Biochemist: The target is the protease stability complex PrcB-like protein from Orenia, or possibly one domain of it: MKSKITLMLLLFLLLTGCNQNLLQEGELLYKNTEDLKGEWQESNYPEDSRFVLIDDKNLDQFQEELRGVKGLRLDDQLAIYITLGERPSGGYGIQIKQVRKKDNKLLVVVKAVGPEPTDVVTQIITYPYDIVKLPLEELGKIKKVIFISEKGNKLREKNL

The starting binder is an antibody Fv: VH: EVQLLESGPGLVKPSQTLSLTCTVSGGSDEKNPYALSWIRQHPGKGLEWIGYIYYSGSTEYNPSLKSRVAMSVDTSKNQFSLTLSSVTAADTAVYYCARLDDDDDILDIWGQGTLVTVSS VL: DIQMTQSPSSLSASVGDRVTIACRASQSVFSDLNWYQQKPGKAPKLLIYAASNLQSGVPSRFSGSGSGTDFTLTISSVRPEDFATYFCQQSLLFPRTFGQGTKVDIK

Folding the sequences together gives this model.
């Protein structure tokens, strides 16, 4: 009885949610307390979307782009910056949901949303983004950062 | 060109410690950003990762062997060592050392392998 | 631990045949999957890395595909020197784990 039920549950997980274990693995370093509402309506992120790691060595390259972010200063931190780029209307958003450390990897869960067909949205150009800073001391021997959707799909990876 | 050669005793008695050395030759003037991996292959079976060791001395071990395994490096001799304590017949295998290209996370150069038999 | 399961365990092929070998991971490894070839009495040799990248010096008849949990190694036209055992290996998480191997016999 127990072994048959366990096998059925494992098969179900393999068929419907193949990457759910990875979303729960590792030491939690950051979790967003705000829930971004909605779903991403397209199969792919926009071509001008960006997933970027900012440290002391490349910070100057991003000063103009991040002008509105309180004079970004790292103080021995790594900044994770994500953006959907320019969007034609309101109703778009992107958010870092959580960051976990596992082995030599940093696992960053990302959520993006776009307007549903029935939404009433503003007709202005927007630039949805999010940024999270983590102390370098907490990162340890991280070799790679993997950006993962809430469904467990890999979106991007970056070497450190 | 880089070459790896495993050396050590081919026969070890149960409960003793298995010791192997991997000697790296050629290409040694390059900066050493790479690591070395130990892998073993049981007779007629698949491959088992034992661990990584970096030139810094940092290690990552297979949790299944972590309590019995130790690795070290002598950078002056370009030699890497593996010890496995309290061996049993289950530790009989061909033992390989392989260069880890850490950038691509691949084992790109392998030694020829050395058979270690654990038998009374 | 991420378990890697290969199928078939063995196969026979004639020179010129197209051969496919499957590898399934117990959870997604994205594209962090390597393929190795091992000839009798020899050490493994890297063929494919990151699921689909051909290692330098490997003949173009070898190719890899897949992502997530399901991966395939393909030999487009088997040659006598391809008689070997093939292993997949995931490089996403520790411990690094290998598939059990697929032995290819040439008729």
């Amino acid at each position: 009885m127990k072994s048959k039920i366990t096998l059925m549950l494992l098969l179900f997980l393999l068929l419907t949610g193949c990457n759910q274990n990875l979303l729960q693995e590792g030491e939690l370093l950051y979790k967003n307390t705000e829930d971004l509402k909605g779903e991403w309506q397209e199969s792919n992120y926009p071509e001008d979307s960006r997933f970027v790691l900012i440290d002391d060595k490349n910070l100057d390259q991003f000063q103009e782009e991040l002008r509105g972010v309180k004079g970004l200063r790292l103080d021995d931190q790594l900044a994770i910056y994500i953006t959907l780029g320019e969007r034609p209307s309101g109703g778009y958003g992107i958010q870092i949901k959580q960051v976990r450390k596992k082995d030599n990897k940093l696992l960053v869960v990302v959520k993006a949303v776009g307007p549903e067909p029935t939404d009433v949205v503003t007709q202005i150009i927007t630039y949805p983004y999010d940024i999270v800073k983590l102390p370098l001391e907490e990162l340890g021997k991280i070799k790679k950062v993997i950006f993962i959707s809430e469904k467990g799909n890999k979106l991007r990876e970056k070497n450190l | 060109e880089v070459q790896l050669l495993e050396s050590g005793p081919g026969l070890v008695k149960p409960s003793q410690t298995l010791s192997l050395t991997c000697t790296v030759s050629g290409g040694s003037d390059e900066k050493n950003p790479y690591a070395l991996s130990w892998i073993r292959q049981h007779p007629g079976k698949g491959l088992e990762w034992i661990g990584y060791i970096y030139y810094s001395g940092s290690t990552e071990y297979n949790p299944s062997l972590k309590s019995r395994v130790a690795m070290s490096v002598d950078t002056s001799k370009n030699q890497f060592s593996l010890t496995l304590s309290s061996v049993t017949a289950a530790d009989t295998a061909v033992y390989y050392c392989a260069r880890l290209d850490d950038d691509d996370d691949i084992l790109d150069i392998w030694g020829q392998g050395t058979l270690v038999t654990v038998s009374s | 631990d991420i378990q890697m399961t290969q199928s078939p365990s063995s196969l026979s092929a004639s020179v010129g045949d197209r051969v496919t070998i499957a590898c399934r991971a117990s959870q997604s490894v994205f594209s962090d999957l390597n393929w190795y070839q091992q000839k009798p009495g020899k050490a493994p040799k890297l063929l494919i890395y990151a699921a689909s990248n051909l290692q330098s010096g490997v003949p173009s008849r070898f190719s890899g595909s897949g992502s997530g949990t399901d991966f395939t190694l393909t030999i487009s036209s088997v040659r006598p020197e391809d008689f070997a055992t093939y292993f997949c290996q995931q490089s996403l998480l520790f411990p690094r784990t290998f598939g059990q191997g697929t032995k290819v016999d040439i008729k």

Where does it sit?

Structural biologist: Against a lysine-rich set of strands and loops, including K105, K143 and K154, beside a hydrophobic patch formed by L22, I146 and I148. Antibody residues carry HC or LC, for heavy or light chain, and are numbered sequentially along each; residues without a prefix are the target's. Every structure and binding outcome here is computed, not measured. Each trial is compared with the reference, the best design so far.

Biochemist: The first mutation is HC D102L. What does the aspartate touch?

Structural biologist: From CDR-H3, it makes a salt bridge and a backbone hydrogen bond to K143. With leucine, predicted binding is much weaker, and no reliable pose emerges. This design may depend on that charge pair.

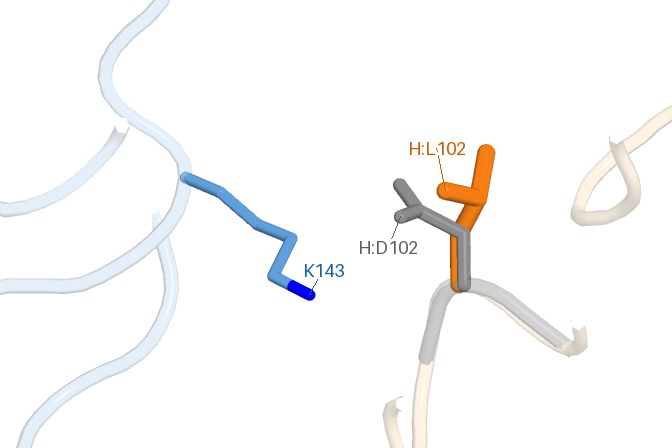
HC D102L overlaid on the earlier pose near K143, with the old side chain gray, the new one orange and target residues blue. In every panel, a dashed line is a polar contact in that particular model; the text counts only contacts that most of the models share.

Biochemist: What about LC L93W?

Structural biologist: This CDR-L3 leucine only grazes L22, E25, K102 and D103. Predicted binding is stronger, so the variant becomes the reference. Tryptophan packs against L22, K102, D103, K105 and L107, although LC S28 loses a hydrogen bond to N19. The broad ring probably covers surface that leucine cannot reach, including the hydrocarbon stems of the lysines.

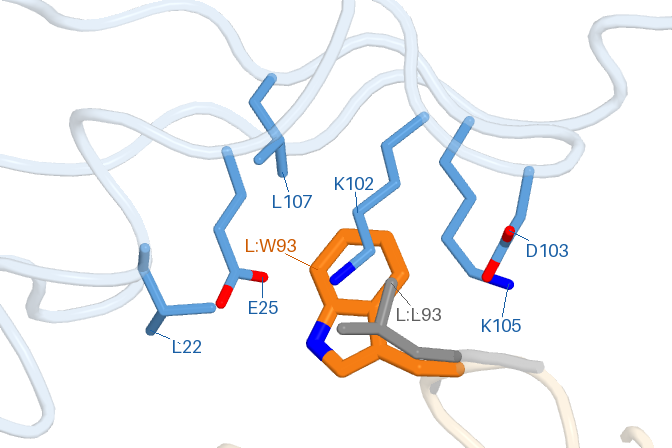
LC L93W with L22, E25, K102, D103, K105 and L107.

Biochemist: And LC S91G together with LC F94L?

Structural biologist: The serine brushes K105, while the phenylalanine rests on D103 and N104 and hydrogen-bonds to D103 through the backbone. The pair makes predicted binding far weaker, leaving the pose uncertain. Glycine might loosen the loop and leucine might pack less well, but the effects cannot be separated.

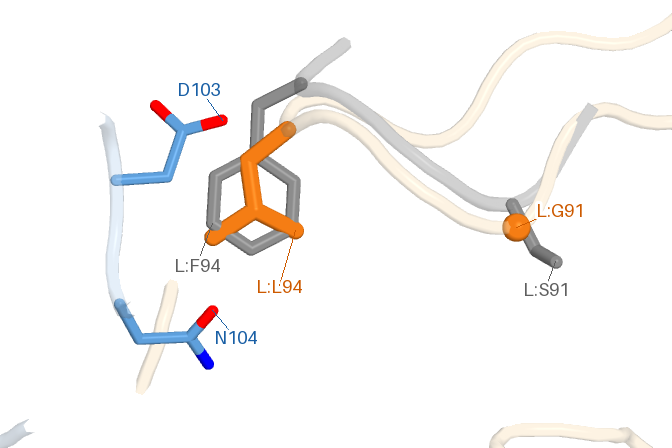
LC S91G and LC F94L with D103 and N104.

Biochemist: How does LC F30L fare alongside LC W93L?

Structural biologist: The CDR-L1 phenylalanine lies against L22, I146, I148 and K154, and the tryptophan covers its patch around K105. Predicted binding is much weaker. LC L30 keeps all but I148, whereas LC L93 packs only against E25. New contacts, including a salt bridge from LC D32 to K154, do not compensate. I suspect the lost tryptophan packing, though two residues change at once.

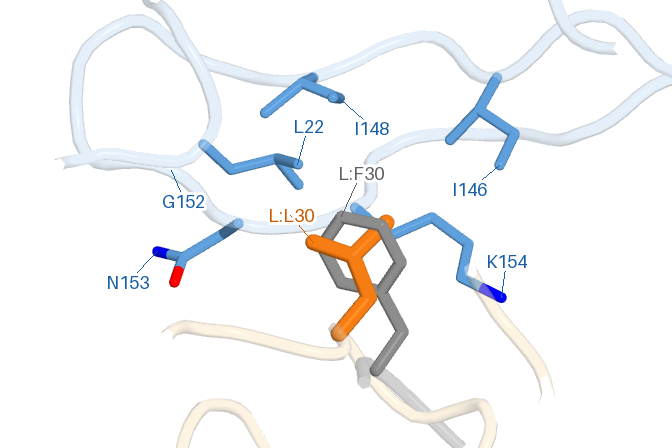
LC F30L with L22, I146, I148 and K154.

Biochemist: What happens with LC F94S?

Structural biologist: It replaces the ring lying over D103 and N104. Binding is predicted to be far weaker, with no dependable placement. Serine could still make a backbone hydrogen bond, so the missing side-chain packing is the likelier cause.

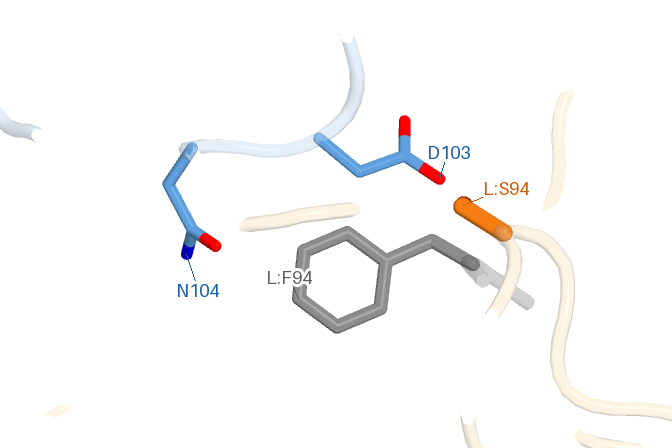
LC F94S with D103 and N104.

Biochemist: And LC L92R, in the same loop?

Structural biologist: That leucine packs against K105 and makes a backbone hydrogen bond to it. Here predicted binding is much weaker, and the complex has no well-defined arrangement. Arginine would plausibly be repelled by K105, which already has LC R96 nearby.

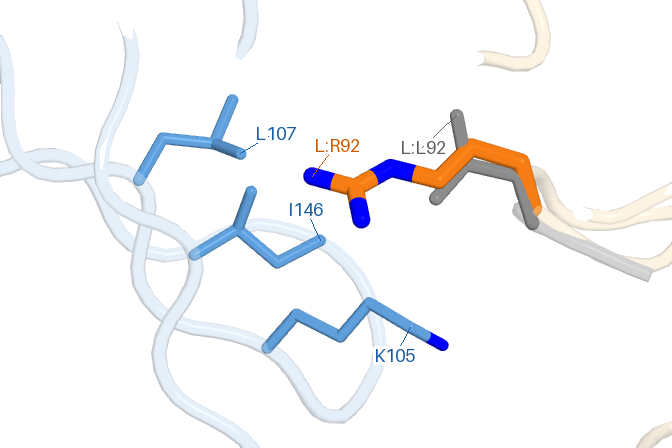
LC L92R overlaid on the earlier pose, with K105, L107 and I146.

Biochemist: Over on the heavy chain, what does HC Y54E do?

Structural biologist: The CDR-H2 tyrosine hydrogen-bonds to K143. Glutamate gives stronger predicted binding and joins LC W93 in the reference. It forms a salt bridge with K143, and the neighboring pairs rearrange: HC D104 gains a bridge to K143, HC D105 gains bridges to K105 and K144, and HC D102 loses its own to K143. Extra negative charge here seems to suit the lysine cluster.

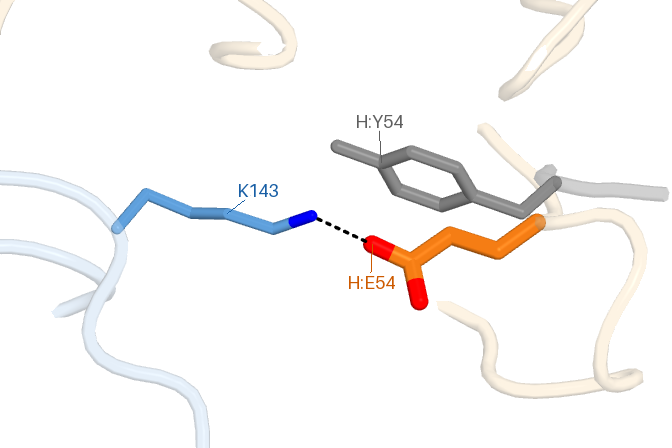
HC Y54E with K143.

Biochemist: How about LC W93I?

Structural biologist: The tryptophan spans L22, K102, D103, K105 and L107. Isoleucine leaves predicted binding much weaker and the pose unresolved. Hydrophobicity alone is apparently not enough, since a short, branched side chain cannot cover the same area.

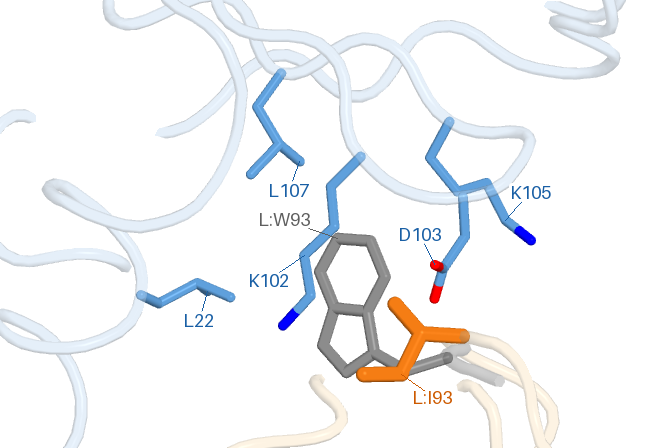
LC W93I overlaid on the earlier pose, with L22, K102, D103, K105 and L107.

Biochemist: Next comes HC D102F with HC D103N. What are those aspartates doing?

Structural biologist: HC D102 now hardly reaches K143, while HC D103 packs against K144 and forms a salt bridge with it. Predicted binding is stronger, and both mutations carry forward. HC F102 lies against K143, both new residues make backbone hydrogen bonds to K144, and HC N103 packs against and hydrogen-bonds to N159. Elsewhere, HC Y52 gains a hydrogen bond to N104 and LC D32 a salt bridge to K154, while the HC D104 bridge to K143 and the LC L92 bond to K105 disappear.

Neither mutation can take sole credit. Unlike in the HC D102L trial, HC E54 now pairs with K143, which may free HC position 102 for packing.

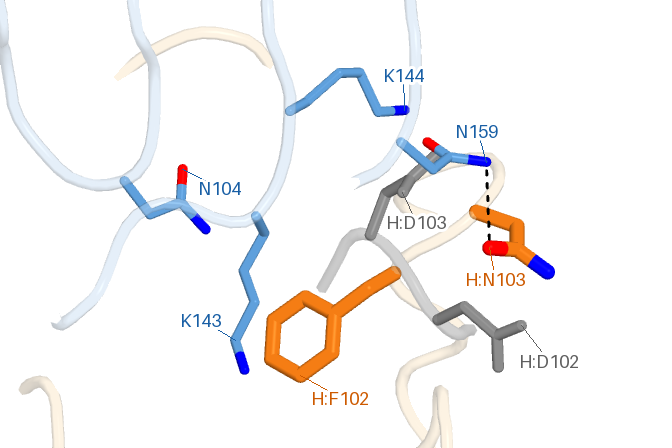
HC D102F and HC D103N with N104, K143, K144 and N159, the old binder overlaid on the new pose.

Biochemist: What does HC Y52Q change?

Structural biologist: It removes the tyrosine that hydrogen-bonds to N104. Predicted binding is weaker. Glutamine finds no lasting partner on the target, although LC L92 regains its bond to K105. The shorter, more flexible side chain may not reach as reliably.

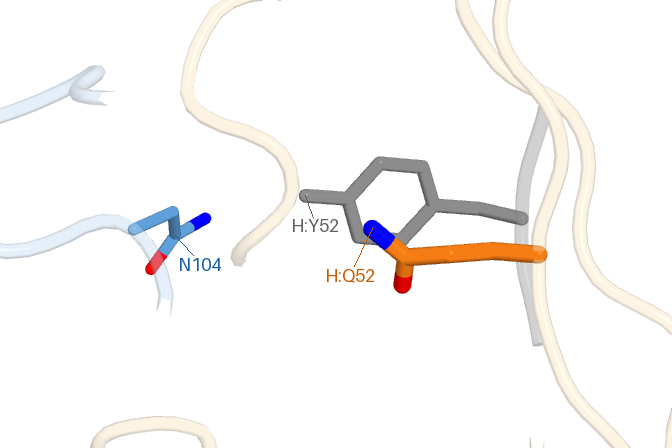
HC Y52Q with N104.

Biochemist: And LC S31R?

Structural biologist: This CDR-L1 serine just skims K154. With arginine, predicted binding is far weaker, and no trustworthy pose remains. A bulky positive group beside that lysine could cause both crowding and repulsion.

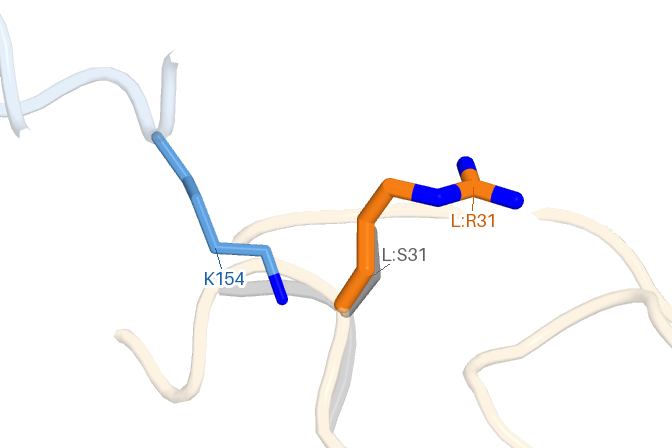
LC S31R overlaid on the earlier pose near K154.

Biochemist: What about combining LC S28I and LC W93Q?

Structural biologist: The serine has no persistent target contact, and the tryptophan still covers its usual patch. Much weaker binding is predicted, without a settled pose. Losing the ring would fit the other substitutions there, but the isoleucine could also contribute.

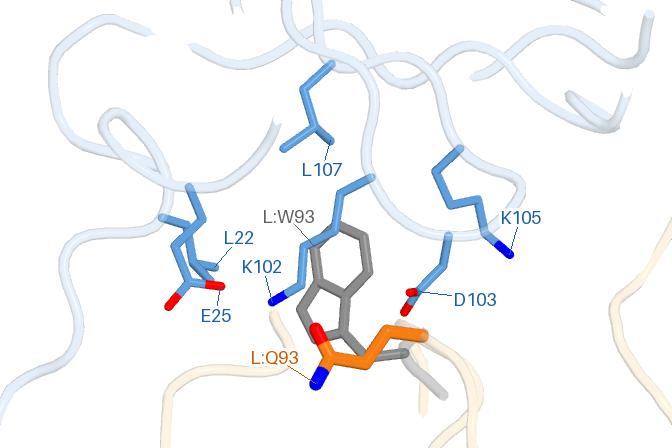
LC W93Q overlaid on the earlier pose, with L22, K102, D103, K105 and L107.

Biochemist: And LC S28M with LC W93A?

Structural biologist: These replace the same idle serine and broadly packed tryptophan. Predicted binding is again far weaker. Methionine only grazes L22 and G152, and alanine scarcely meets K102 and D103. LC D32 and LC S91 gain polar contacts with K105, but HC Y52 loses N104 and LC F30 loses I146. The missing ring is the likeliest cause, though it is not isolated here.

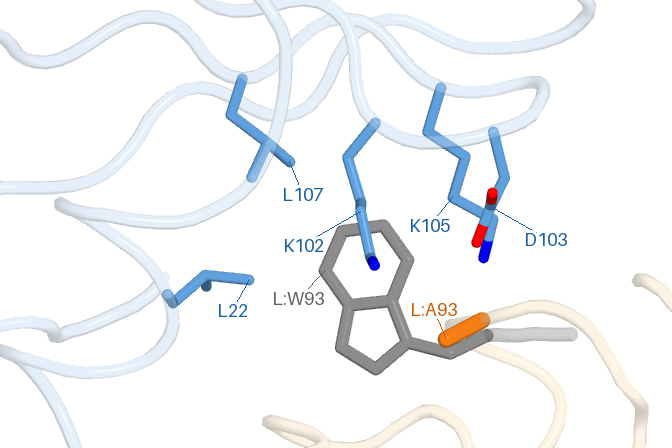
LC W93A with L22, K102, D103, K105 and L107.

Biochemist: How does LC D32L turn out?

Structural biologist: The aspartate forms a salt bridge with K154 but also sits near the like-charged E157. The mutation makes predicted binding much weaker. The pose shifts, leucine makes only glancing contact with I146, and HC Y52 loses its bond to N104. The bridge is probably worth more than relief from the repulsion.

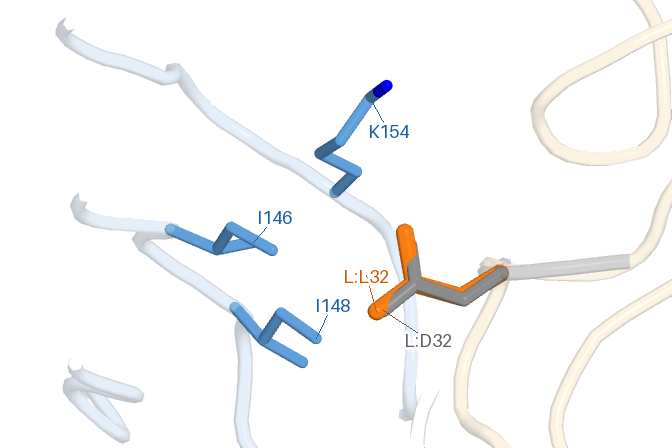
LC D32L with I146, I148 and K154, the old binder overlaid on the new pose.

Biochemist: What about LC F30L by itself?

Structural biologist: The phenylalanine sits against L22, I146, I148 and K154. Predicted binding is stronger, making this the new reference. Leucine keeps all those partners, while LC S31 gains a hydrogen bond to K154, and LC S91 and LC L92 gain backbone bonds to K105. The smaller side chain may let both loops settle closer. This also points to LC W93L as the trouble in the earlier pairing, although the heavy chain has changed since.

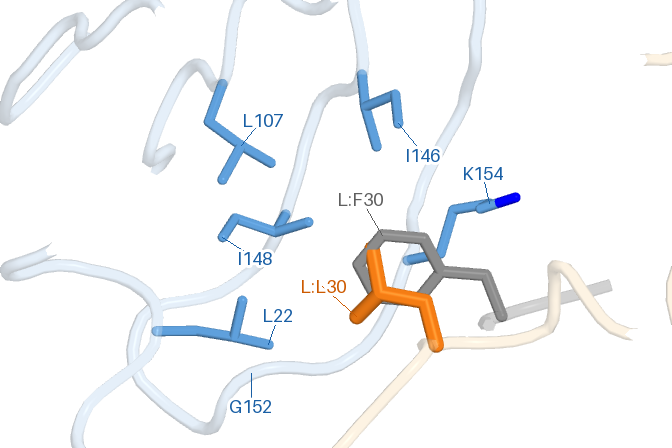
LC F30L with L22, L107, I146, I148, G152 and K154.

Biochemist: Which design is best overall?

Structural biologist: That one, carrying HC Y54E, HC D102F, HC D103N, LC F30L and LC L93W. Its predicted binding is much stronger than the starting design's, and its interface is modelled with confidence.

Its sequence is: VH: EVQLLESGPGLVKPSQTLSLTCTVSGGSDEKNPYALSWIRQHPGKGLEWIGYIEYSGSTEYNPSLKSRVAMSVDTSKNQFSLTLSSVTAADTAVYYCARLDFNDDILDIWGQGTLVTVSS VL: DIQMTQSPSSLSASVGDRVTIACRASQSVLSDLNWYQQKPGKAPKLLIYAASNLQSGVPSRFSGSGSGTDFTLTISSVRPEDFATYFCQQSLWFPRTFGQGTKVDIK

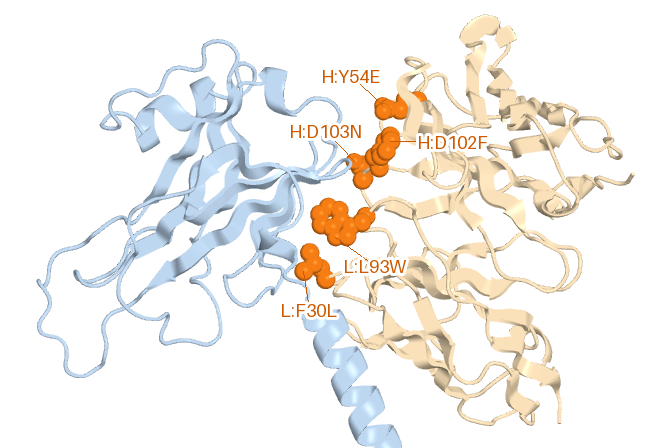
The final complex, with the target pale blue, the binder pale orange and side chains that differ from the start as orange spheres.

Biochemist: So what does this target want from a binder?

Structural biologist: The predictions favor broad aromatic packing in CDR-L3, with LC W93 across K102, D103, K105 and L107, and LC F94 over D103 and N104. On the patch formed by L22, I146 and I148, they prefer leucine to phenylalanine at LC position 30.

They also favor acids facing the lysines: HC E54 with K143, HC E60 with K141, HC D105 with K105 and K144, and LC D32 with K154. With HC E54 present, HC F102 and HC N103 are favored as a pair, supplying packing and hydrogen bonds. Tyrosine is preferred to glutamine at HC position 52, though its bond to N104 is not among the final contacts.

They argue against shrinking LC W93 or LC F94, placing arginine beside the lysines at LC positions 31 or 92, and trading an acid for leucine while it holds a salt bridge.